Substitutions in a nanobody against a DUF1080 domain-containing protein

The target is a DUF1080 domain-containing protein from Nitrososphaerota: MILTINNDDGFVNLFDGRDQEGWCMAGPGRFQIIKQERALESEDGMGLLWYTKKKYNDFILKIDWKVKRKNDNSGVFVRFSDPGNDPWIAVNTGYEIQIDDLALPEGRPVHKTGAIYGLAAPVTLASKPVGEWNTFEIKAIDQNYTVILNNKKVIPSFFGNRLTKGYIGIQNHDVDSHVSFKNIRIREL

The starting nanobody, numbered sequentially rather than by an antibody scheme, is: QVQLQESGGGLVQAGGSLRLSCAASGRTFRNSTMGWFRQAPGKEREFVATINGYRGDTYYTDSVKGRFTISRDNAKNTVYLQMNSLKPDDTAVYYCAAGNPWYYYLNVESKASYWGQGTQVTVSS

Predicted structure:
């Protein structure tokens, strides 16, 4: 028996590296399985890969991600309404935790990695170098959001005003971005 | 880097037609949300038309609705503005703009990440 699994715990894997069971695309593009890394990698964007099996209220979400280029763009959407085939539902009803180290062309802090997109800038930048795995920990309790990147609290507290129960998804941003995700796990609170 | 180059402007008589083109280089805009803006002498630049990348939904400012049509050709990485029934009030420099594919419409300047240099359209009475 592995105590770290039990004791960390109440975390449920939403993606275990084998397949996309329980996930659907809204919009074009796809994610492909990279078997060697047990990861999903974005391709041919724009779209949203979202977990269809359950809505989440209060939670801690942990997700590992990696970019191939400094200007790759992606994000993690939380607490959005059922998008059907319309990825803009996630934009309009939920929050996005941003992956974009450069945020070209203007480099605005509210558009950089760790931001709650357009709403809260990270207090520090904590991305690892290109090609290395990063870990987000995203906590949502009522309207209070905390974002931790690589064990650094980049958003200590943000108070939202949108849904407190909804879906989880990952962004396929554009045709040129290739961002990998693995170890997608969530603990309900 | 992204560059947008407009073409197709010129002098035309009222009631005539022009087709503007906006060719993008440096990257594909297959899913990007695109728009046209214009600036008449002594006026602020204003929104004209937009088309999103995913579904090709369009939106127009009221003064051009029914006369202008925005379209895109992803194979040529080009956006078009077909302008019919032109009026002297349509005289302006027309700018192509590109934005984040995650904007449903590119209908305000602040959503635009890239701009072309502009092409002059002059409509004589």
């Amino acid at each position: 028996m592995i105590l770290t699994i039990n004791n960390d715990d109440g975390f449920v894997n939403l993606f275990d590296g084998r397949d996309q069971e329980g996930w659907c695309m809204a919009g074009p593009g796809r994610f492909q399985i990279i078997k060697q890394e047990r990861a999903l990698e974005s391709e041919d964007g724009m779209g949203l890969l979202w977990y269809t099996k359950k809505k989440y209220n209060d939670f801690i979400l942990k997700i590992d991600w990696k970019v191939k280029r400094k200007n790759d763009n992606s994000g993690v959407f939380v607490r959005f309404s059922d998008p059907g085939n319309d990825p803009w539902i996630a934009v309009n009803t939920g929050y996005e935790i941003q992956i974009d180290d450069l945020a070209l062309p203007e480099g605005r802090p509210v558009h950089k990695t760790g931001a709650i997109y357009g709403l809260a800038a990270p207090v520090t930048l904590a991305s690892k170098p290109v090609g290395e795995w990063n870990t987000f920990e995203i906590k949502a309790i009522d309207q209070n959001y905390t974002v931790i990147l690589n064990n650094k609290k980049v958003i200590p507290s943000f108070f939202g005003n949108r849904l407190t129960k909804g879906y989880i998804g990952i962004q396929n941003h554009d045709v040129d971005s290739h961002v990998s995700f693995k170890n997608i796990r969530i603990r309900e609170l | 880097q992204v560059q947008l180059q407009e073409s197709g402007g010129g002098l035309v008589q009222a009631g005539g037609s022009l087709r503007l083109s906006c060719a993008a280089s440096g990257r594909t805009f297959r899913n990007s949300t695109m728009g046209w803006f214009r600036q008449a002498p002594g006026k602020e630049r204003e929104f004209v038309a937009t088309i999103n990348g995913y579904r090709g939904d369009t939106y127009y400012t009221d003064s051009v609705k029914g006369r202008f049509t925005i379209s895109r050709d992803n194979a040529k990485n080009t956006v078009y503005l077909q302008m019919n029934s032109l009026k002297p009030d349509d005289t302006a420099v027309y700018y192509c703009a590109a934005g984040n594919p995650w904007y449903y419409y590119l209908n305000v300047e602040s959503k635009a990440s890239y701009w072309g240099q502009g092409t002059q359209v002059t409509v004589s009475s």

All structures and outcomes here are computed predictions, plausible but not checked by experiment.

Trial 1 makes W102Y in the binder's CDR3 and is computed to be strongly unfavorable. The tryptophan sits among target M46, G47, L48, F77, P87, V91, Q171 and H173, and hydrogen bonds to the H173 backbone. With tyrosine, the nanobody cannot be placed reliably, so there are no new contacts to compare. One possibility is that this largely nonpolar pocket accommodates a hydroxyl poorly. W102 stays.

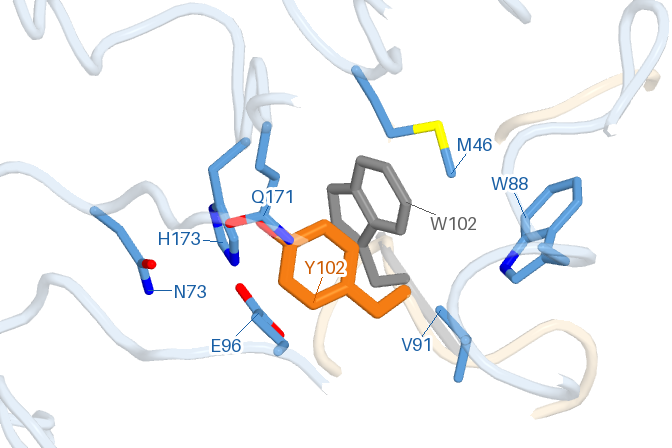
W102Y laid onto the earlier pose, with the old side chain gray, the new one orange, and target residues including M46, W88, V91 and H173 blue. In every panel, a dashed line is a polar contact in that particular model; a bond that most other predictions lack is treated as absent in the text.

Trial 2 combines N31D/N100D/Y104R, and the set is computed to be favorable. In CDR1, binder residue 31 stays against target M46 but trades a hydrogen bond to the G45 backbone for one to the V175 backbone. In CDR3, D100 keeps the hydrogen bond to target H173 and now also rests against it. Binder R104 lies against target W88, as the tyrosine did, and adds a salt bridge to D86. Arginine suits an aromatic ring with an acid nearby, though no single substitution can take the credit. All three enter the baseline.

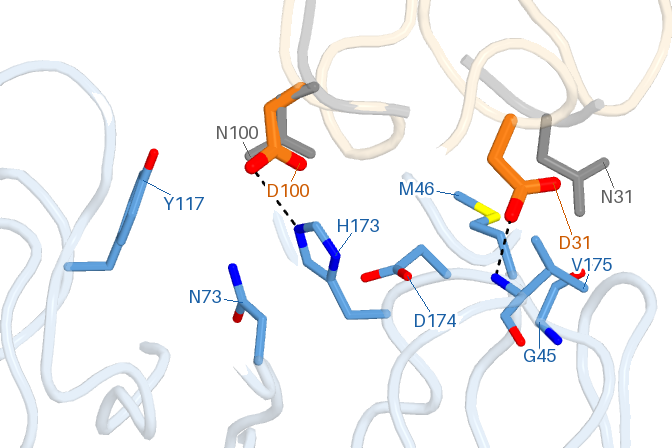
N31D and N100D, with target G45, M46, H173, D174 and V175.

Trial 3, P101A in CDR3, is computed to be unfavorable. In the baseline, the proline leans on target H173 and its backbone hydrogen bonds to target W88. Alanine only grazes these residues and M46, and the hydrogen bonds from binder R30 to target G45 and binder Y54 to target N85 disappear. The proline ring probably helps hold the loop in shape next to W102, and it is retained.

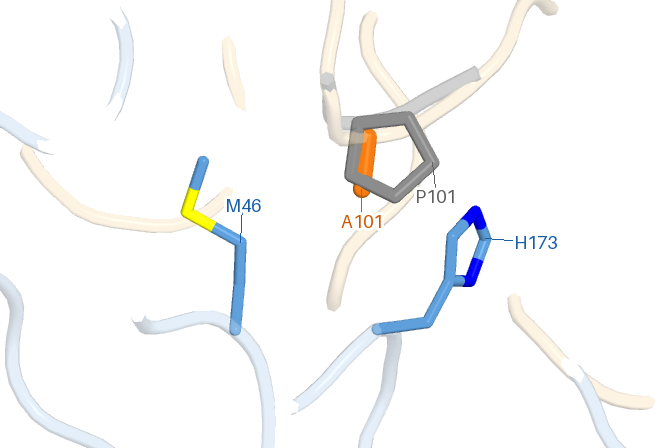
P101A beside target M46 and H173.

In trial 4, Y103G is computed to be neutral. This CDR3 tyrosine hydrogen bonds to target Y117, whereas glycine just brushes target W88. Since the whole side chain can go without apparent cost, that bond seems to contribute little. The baseline keeps Y103.

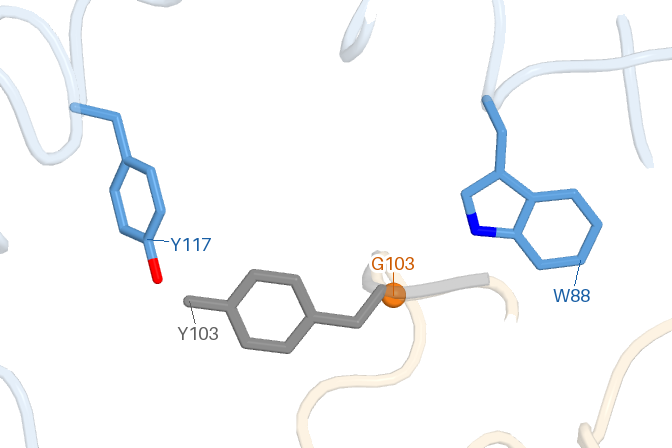
Y103G with target W88 and Y117.

Trial 5 puts D57Y into CDR2, with an unfavorable computed result. The aspartate hardly reaches target W88, while the tyrosine makes proper contact with it. However, binder Y54 comes away from target P87, and binder R30 and R55 lose their hydrogen bonds to the backbone of target G45 and N85, respectively. The larger ring may gain its contact by displacing its neighbors. D57 remains.

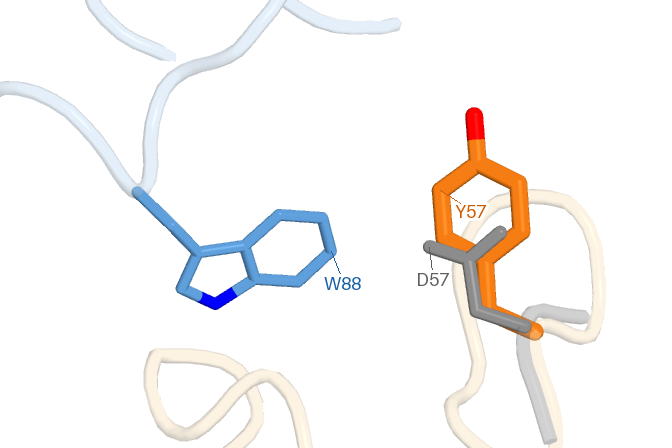
D57Y next to target W88.

R55P, in trial 6, is computed to be favorable. In the baseline, this CDR2 arginine hydrogen bonds to the backbone of target N85, and the proline has no persistent partner at all. Binder Y54 gains target M46 but loses P87, binder N52 slips from target W88, and binder R30 loses its bond to target G45. These contacts do not explain the gain, although proline might steady the loop in a useful shape. P55 is carried forward.

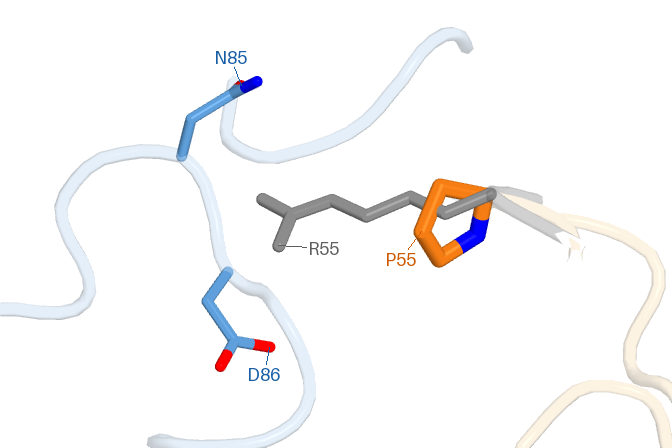
R55P near target N85 and D86.

Trial 7 brings together D31M/P101L/S113F and is computed to be unfavorable. Binder D31 touches target D174 and hydrogen bonds to the V175 backbone, and methionine does neither. Nearby, binder T28 and R30 lose contacts with target D174 and D44. In CDR3, L101 keeps target H173 and adds M46, while F113 meets target P105 as the serine did. A loosened CDR1 is a plausible cause, but so is the loss of the proline. The baseline is unchanged.

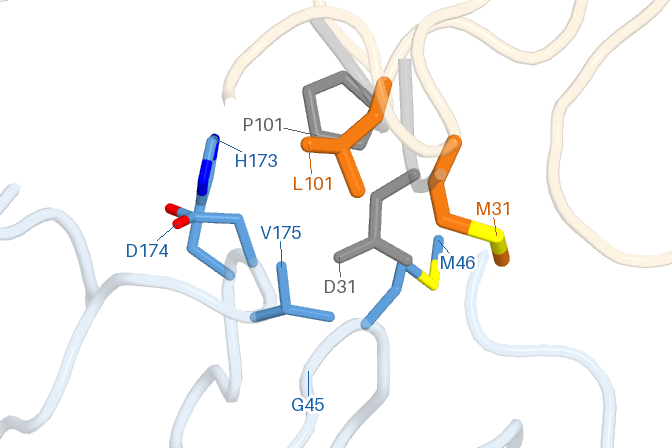
P101L and D31M, with target M46, H173, D174 and V175.

For trial 8, Y54F/D100N/R104N, the computed effect is strongly unfavorable. The nanobody adopts a different pose. Binder residue 54 leaves target G27, P28, M46 and N85 for W88, V91, L119 and R162. Binder residue 100 moves from target H173 to M46, and residue 104 gives up target D86 and W88 to hydrogen bond with Y117. Altering several polar anchors at once may undermine the original orientation, but their shares cannot be separated. None is kept.

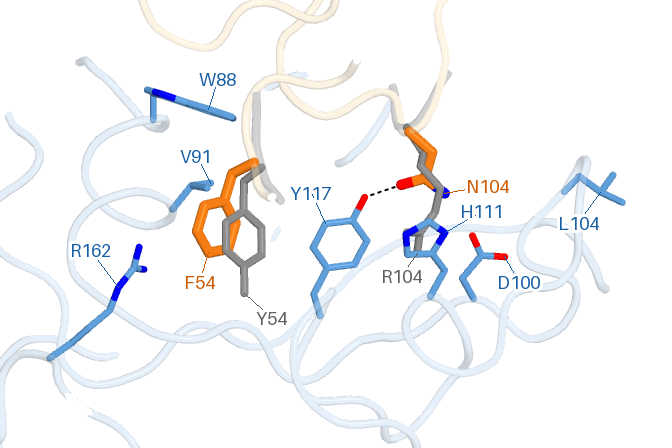
Y54F and R104N, with the old binder laid onto the new pose, near target W88, V91, Y117 and R162.

Trial 9 tests D100G alone, which is computed to be unfavorable. The binder's aspartate both hydrogen bonds to and rests against target H173, while glycine makes no lasting contact. Over in CDR1, binder R27 also loses its salt bridge to target D176. A short polar side chain facing the histidine appears useful, and glycine may additionally make CDR3 too flexible. The aspartate stays.

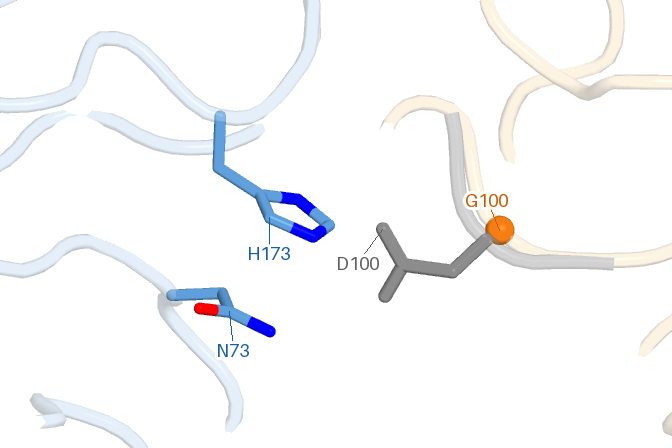
D100G with target N73 and H173.

In trial 10, the CDR1 substitution R27K is computed to make little difference. The arginine forms salt bridges with target D72 and D176 but also lies close to the positive charge of target R69. Lysine only skims D176. Attraction and repulsion are lost together, so they may roughly cancel. The baseline retains R27.

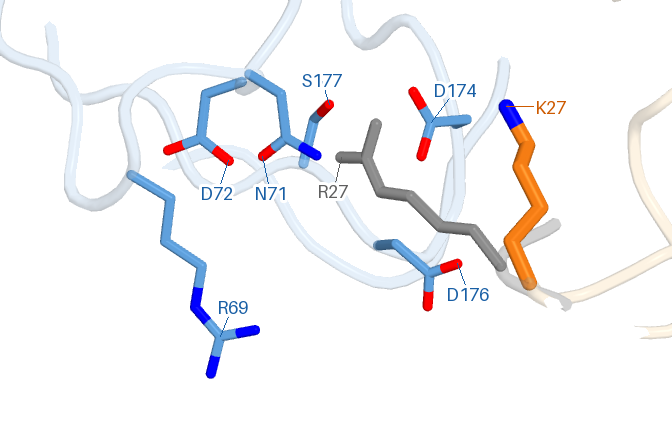
R27K among target R69, N71, D72, D176 and S177.

Trial 11, T28I/N52Y/Y54L, is computed to be strongly unfavorable. Binder T28 touches target D174 and hydrogen bonds to D176, whereas isoleucine, with no hydroxyl, holds neither. In CDR2, Y52 makes fuller contact with target W88 than the asparagine did, and L54 also settles there, abandoning target G27, P28, M46 and N85. Binder R30 and Y103 lose hydrogen bonds as well. Extra contact with W88 apparently cannot make up for losses across the rest of the site, and the set is dropped.

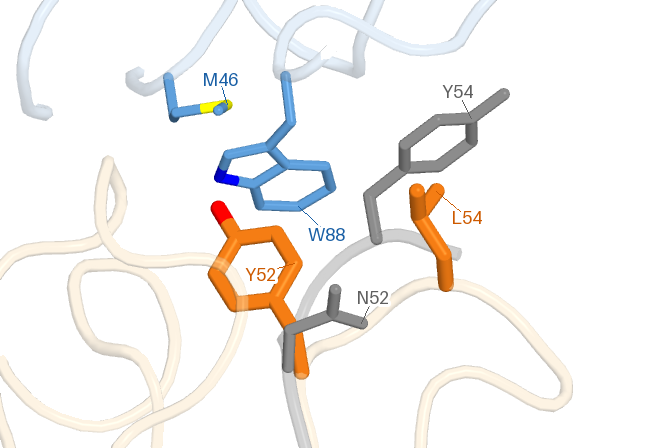
Y54L and N52Y, with the old binder laid onto the new pose, beside target M46 and W88.

Trial 12 makes P101N/Y103F/Y114T, all in CDR3, and is computed to be unfavorable by a wide margin. N101 replaces the proline's packing against target H173 with a hydrogen bond to its backbone. F103 lacks the hydroxyl that bonded to target Y117, and T114 loses the tyrosine's contact with target P105. Several CDR1 contacts also go. Because glycine was tolerated at 103 on an earlier baseline, suspicion falls more on positions 101 and 114, though neither is isolated here. The baseline stands.

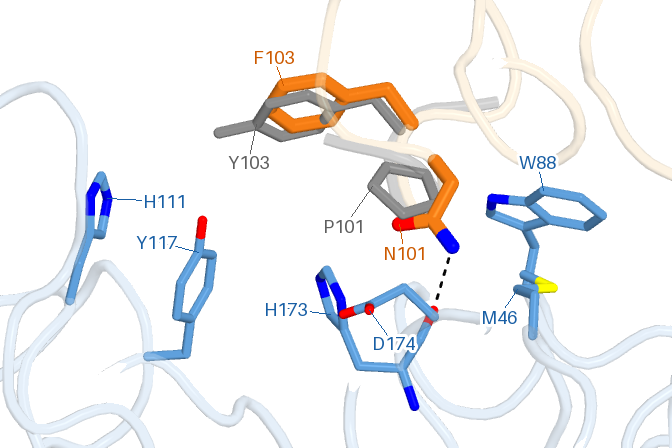
P101N and Y103F, with target M46, W88, Y117 and H173.

W102F, in trial 13, is computed to be about neutral. Phenylalanine occupies the same pocket, keeping target M46, G47, V91, Q171 and H173 and adding N172. It gives up target L48, F77 and P87, along with the hydrogen bond to the H173 backbone, so those appear dispensable. The contrast with tyrosine points to the hydroxyl, rather than the smaller ring, as the trouble in trial 1, although the baselines differ. W102 is kept.

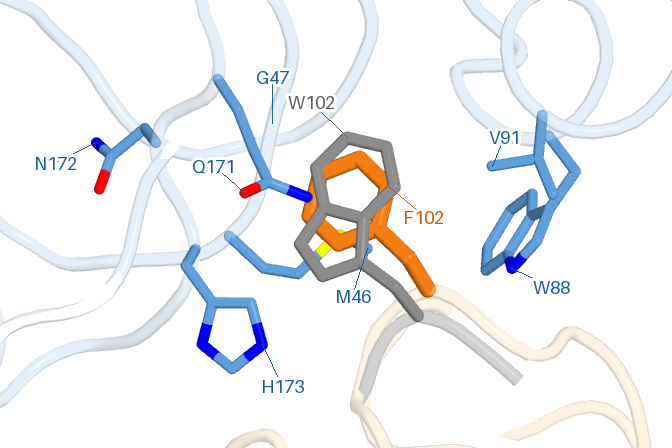
W102F among target M46, G47, V91, Q171, N172 and H173.

Trial 14 introduces R30N/N52H/W102K, and the computed outcome is strongly unfavorable. Binder N30 loses the arginine's contacts with target V175 and the D44 backbone, while H52 lies more fully against target W88. Binder K102 exchanges the tryptophan's pocket contacts for a salt bridge with target E96, a hydrogen bond to Q98 and contact with Y117. These are probably poor compensation for an aromatic ring in the pocket, but the other two substitutions may share the cost. All three are discarded.

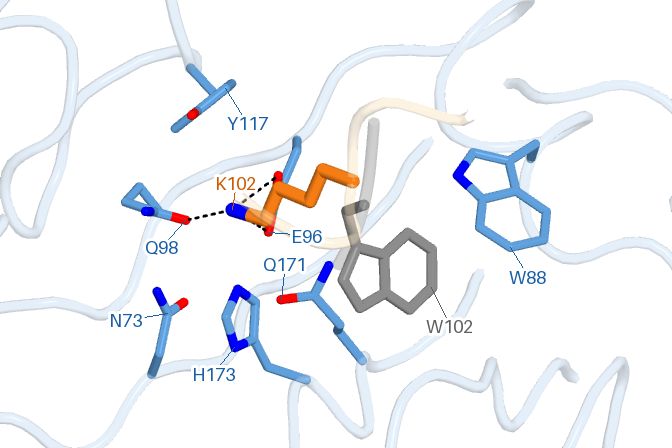
W102K with target W88, E96, Q98, Y117 and H173.

In trial 15, Y54W in CDR2 is computed to be favorable. The tyrosine contacts target G27, P28 and M46 and hydrogen bonds to N85. Tryptophan gives up M46 and that bond, but spans target G27, P28, N85, P87 and W88. Its broad ring likely suits this surface of glycine, prolines and another indole. Binder P55 now reaches target W88, and binder R27 and D31 gain packing with target N71 and V175, respectively. W54 joins the baseline.

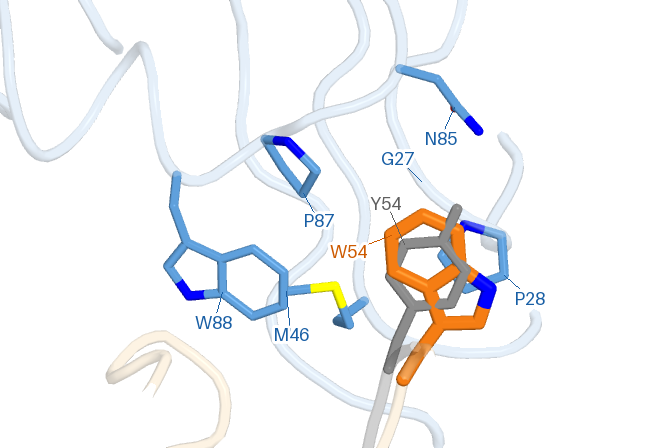
Y54W with target G27, P28, N85, P87 and W88.

Trial 16 makes S113R in CDR3, and the computed effect is neutral. Arginine keeps the serine's contact with target P105 and adds a hydrogen bond to Y117, while binder D31 loses its packing against target V175. The new bond may only just repay the cost of ordering a long side chain. S113 remains.

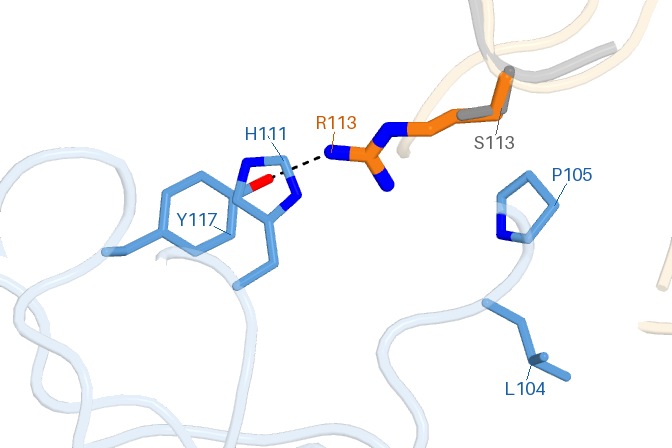
S113R near target L104, P105, H111 and Y117.

Trial 17, N52W/W54Y/R104H, is computed to be strongly unfavorable. Binder W52 finds no stable partner, where the asparagine at least grazed target W88. Binder Y54 covers much the same patch as the tryptophan, but H104 loses both the salt bridge to target D86 and the contact with W88. CDR1 shifts too, with R27 leaving target N71 and D72. The return to tyrosine undoes an earlier gain, and the loss of R104 and the bulk at 52 plausibly add to the penalty. The baseline is retained.

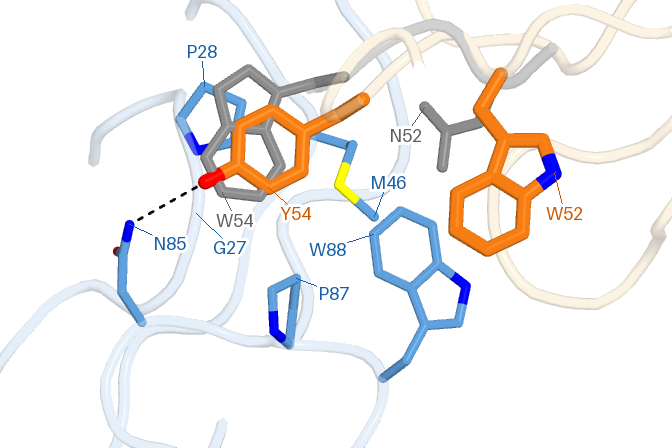
W54Y and N52W, with target G27, P28, N85, P87 and W88.

The best design is the one from trial 15, carrying N31D/Y54W/R55P/N100D/Y104R, and it is computed to be far more favorable than the start. Its sequence is: QVQLQESGGGLVQAGGSLRLSCAASGRTFRDSTMGWFRQAPGKEREFVATINGWPGDTYYTDSVKGRFTISRDNAKNTVYLQMNSLKPDDTAVYYCAAGDPWYRYLNVESKASYWGQGTQVTVSS

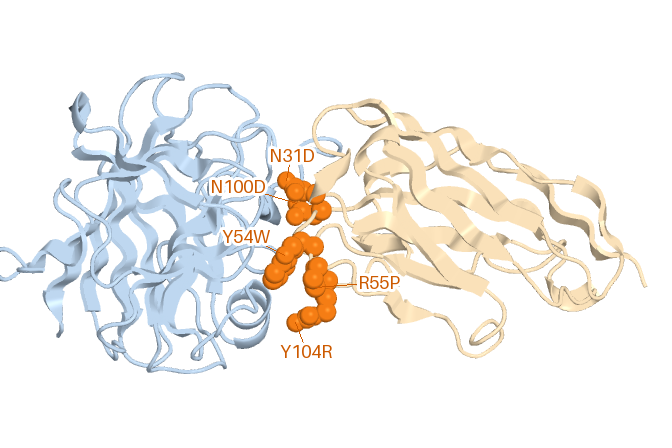
The whole final complex, with the target pale blue, the binder pale orange and the side chains that differ from the start as orange spheres.

The predictions favor a binder built around two aromatic residues. Position 102 fills the pocket lined by target M46, G47, V91, Q171 and H173, and takes tryptophan or phenylalanine. Position 54 covers the patch formed by target G27, P28, N85, P87 and W88, where tryptophan does better than tyrosine. Around them, the favored binder residues are prolines at 55 and 101, an aspartate at 100 facing target H173, an arginine at 104 meeting target D86 and W88, and an aspartate at 31 bonding to the backbone of target V175. The support for D31 and R104 comes only from combined substitutions, as does that for keeping binder T28 and R30 against the target's D174 to D176 loop and binder Y114 against target P105.

The predictions argue against tyrosine at binder positions 102 and 57, alanine at 101 and glycine at 100. Less certainly, since they came with other changes, lysine at 102 and larger residues at 52 are also best avoided. Binder positions 27, 103 and 113 tolerate the single substitutions tried, without gain. An added contact, even with target W88, is not in itself predicted to improve binding, so it should be weighed against what the rest of the interface gives up.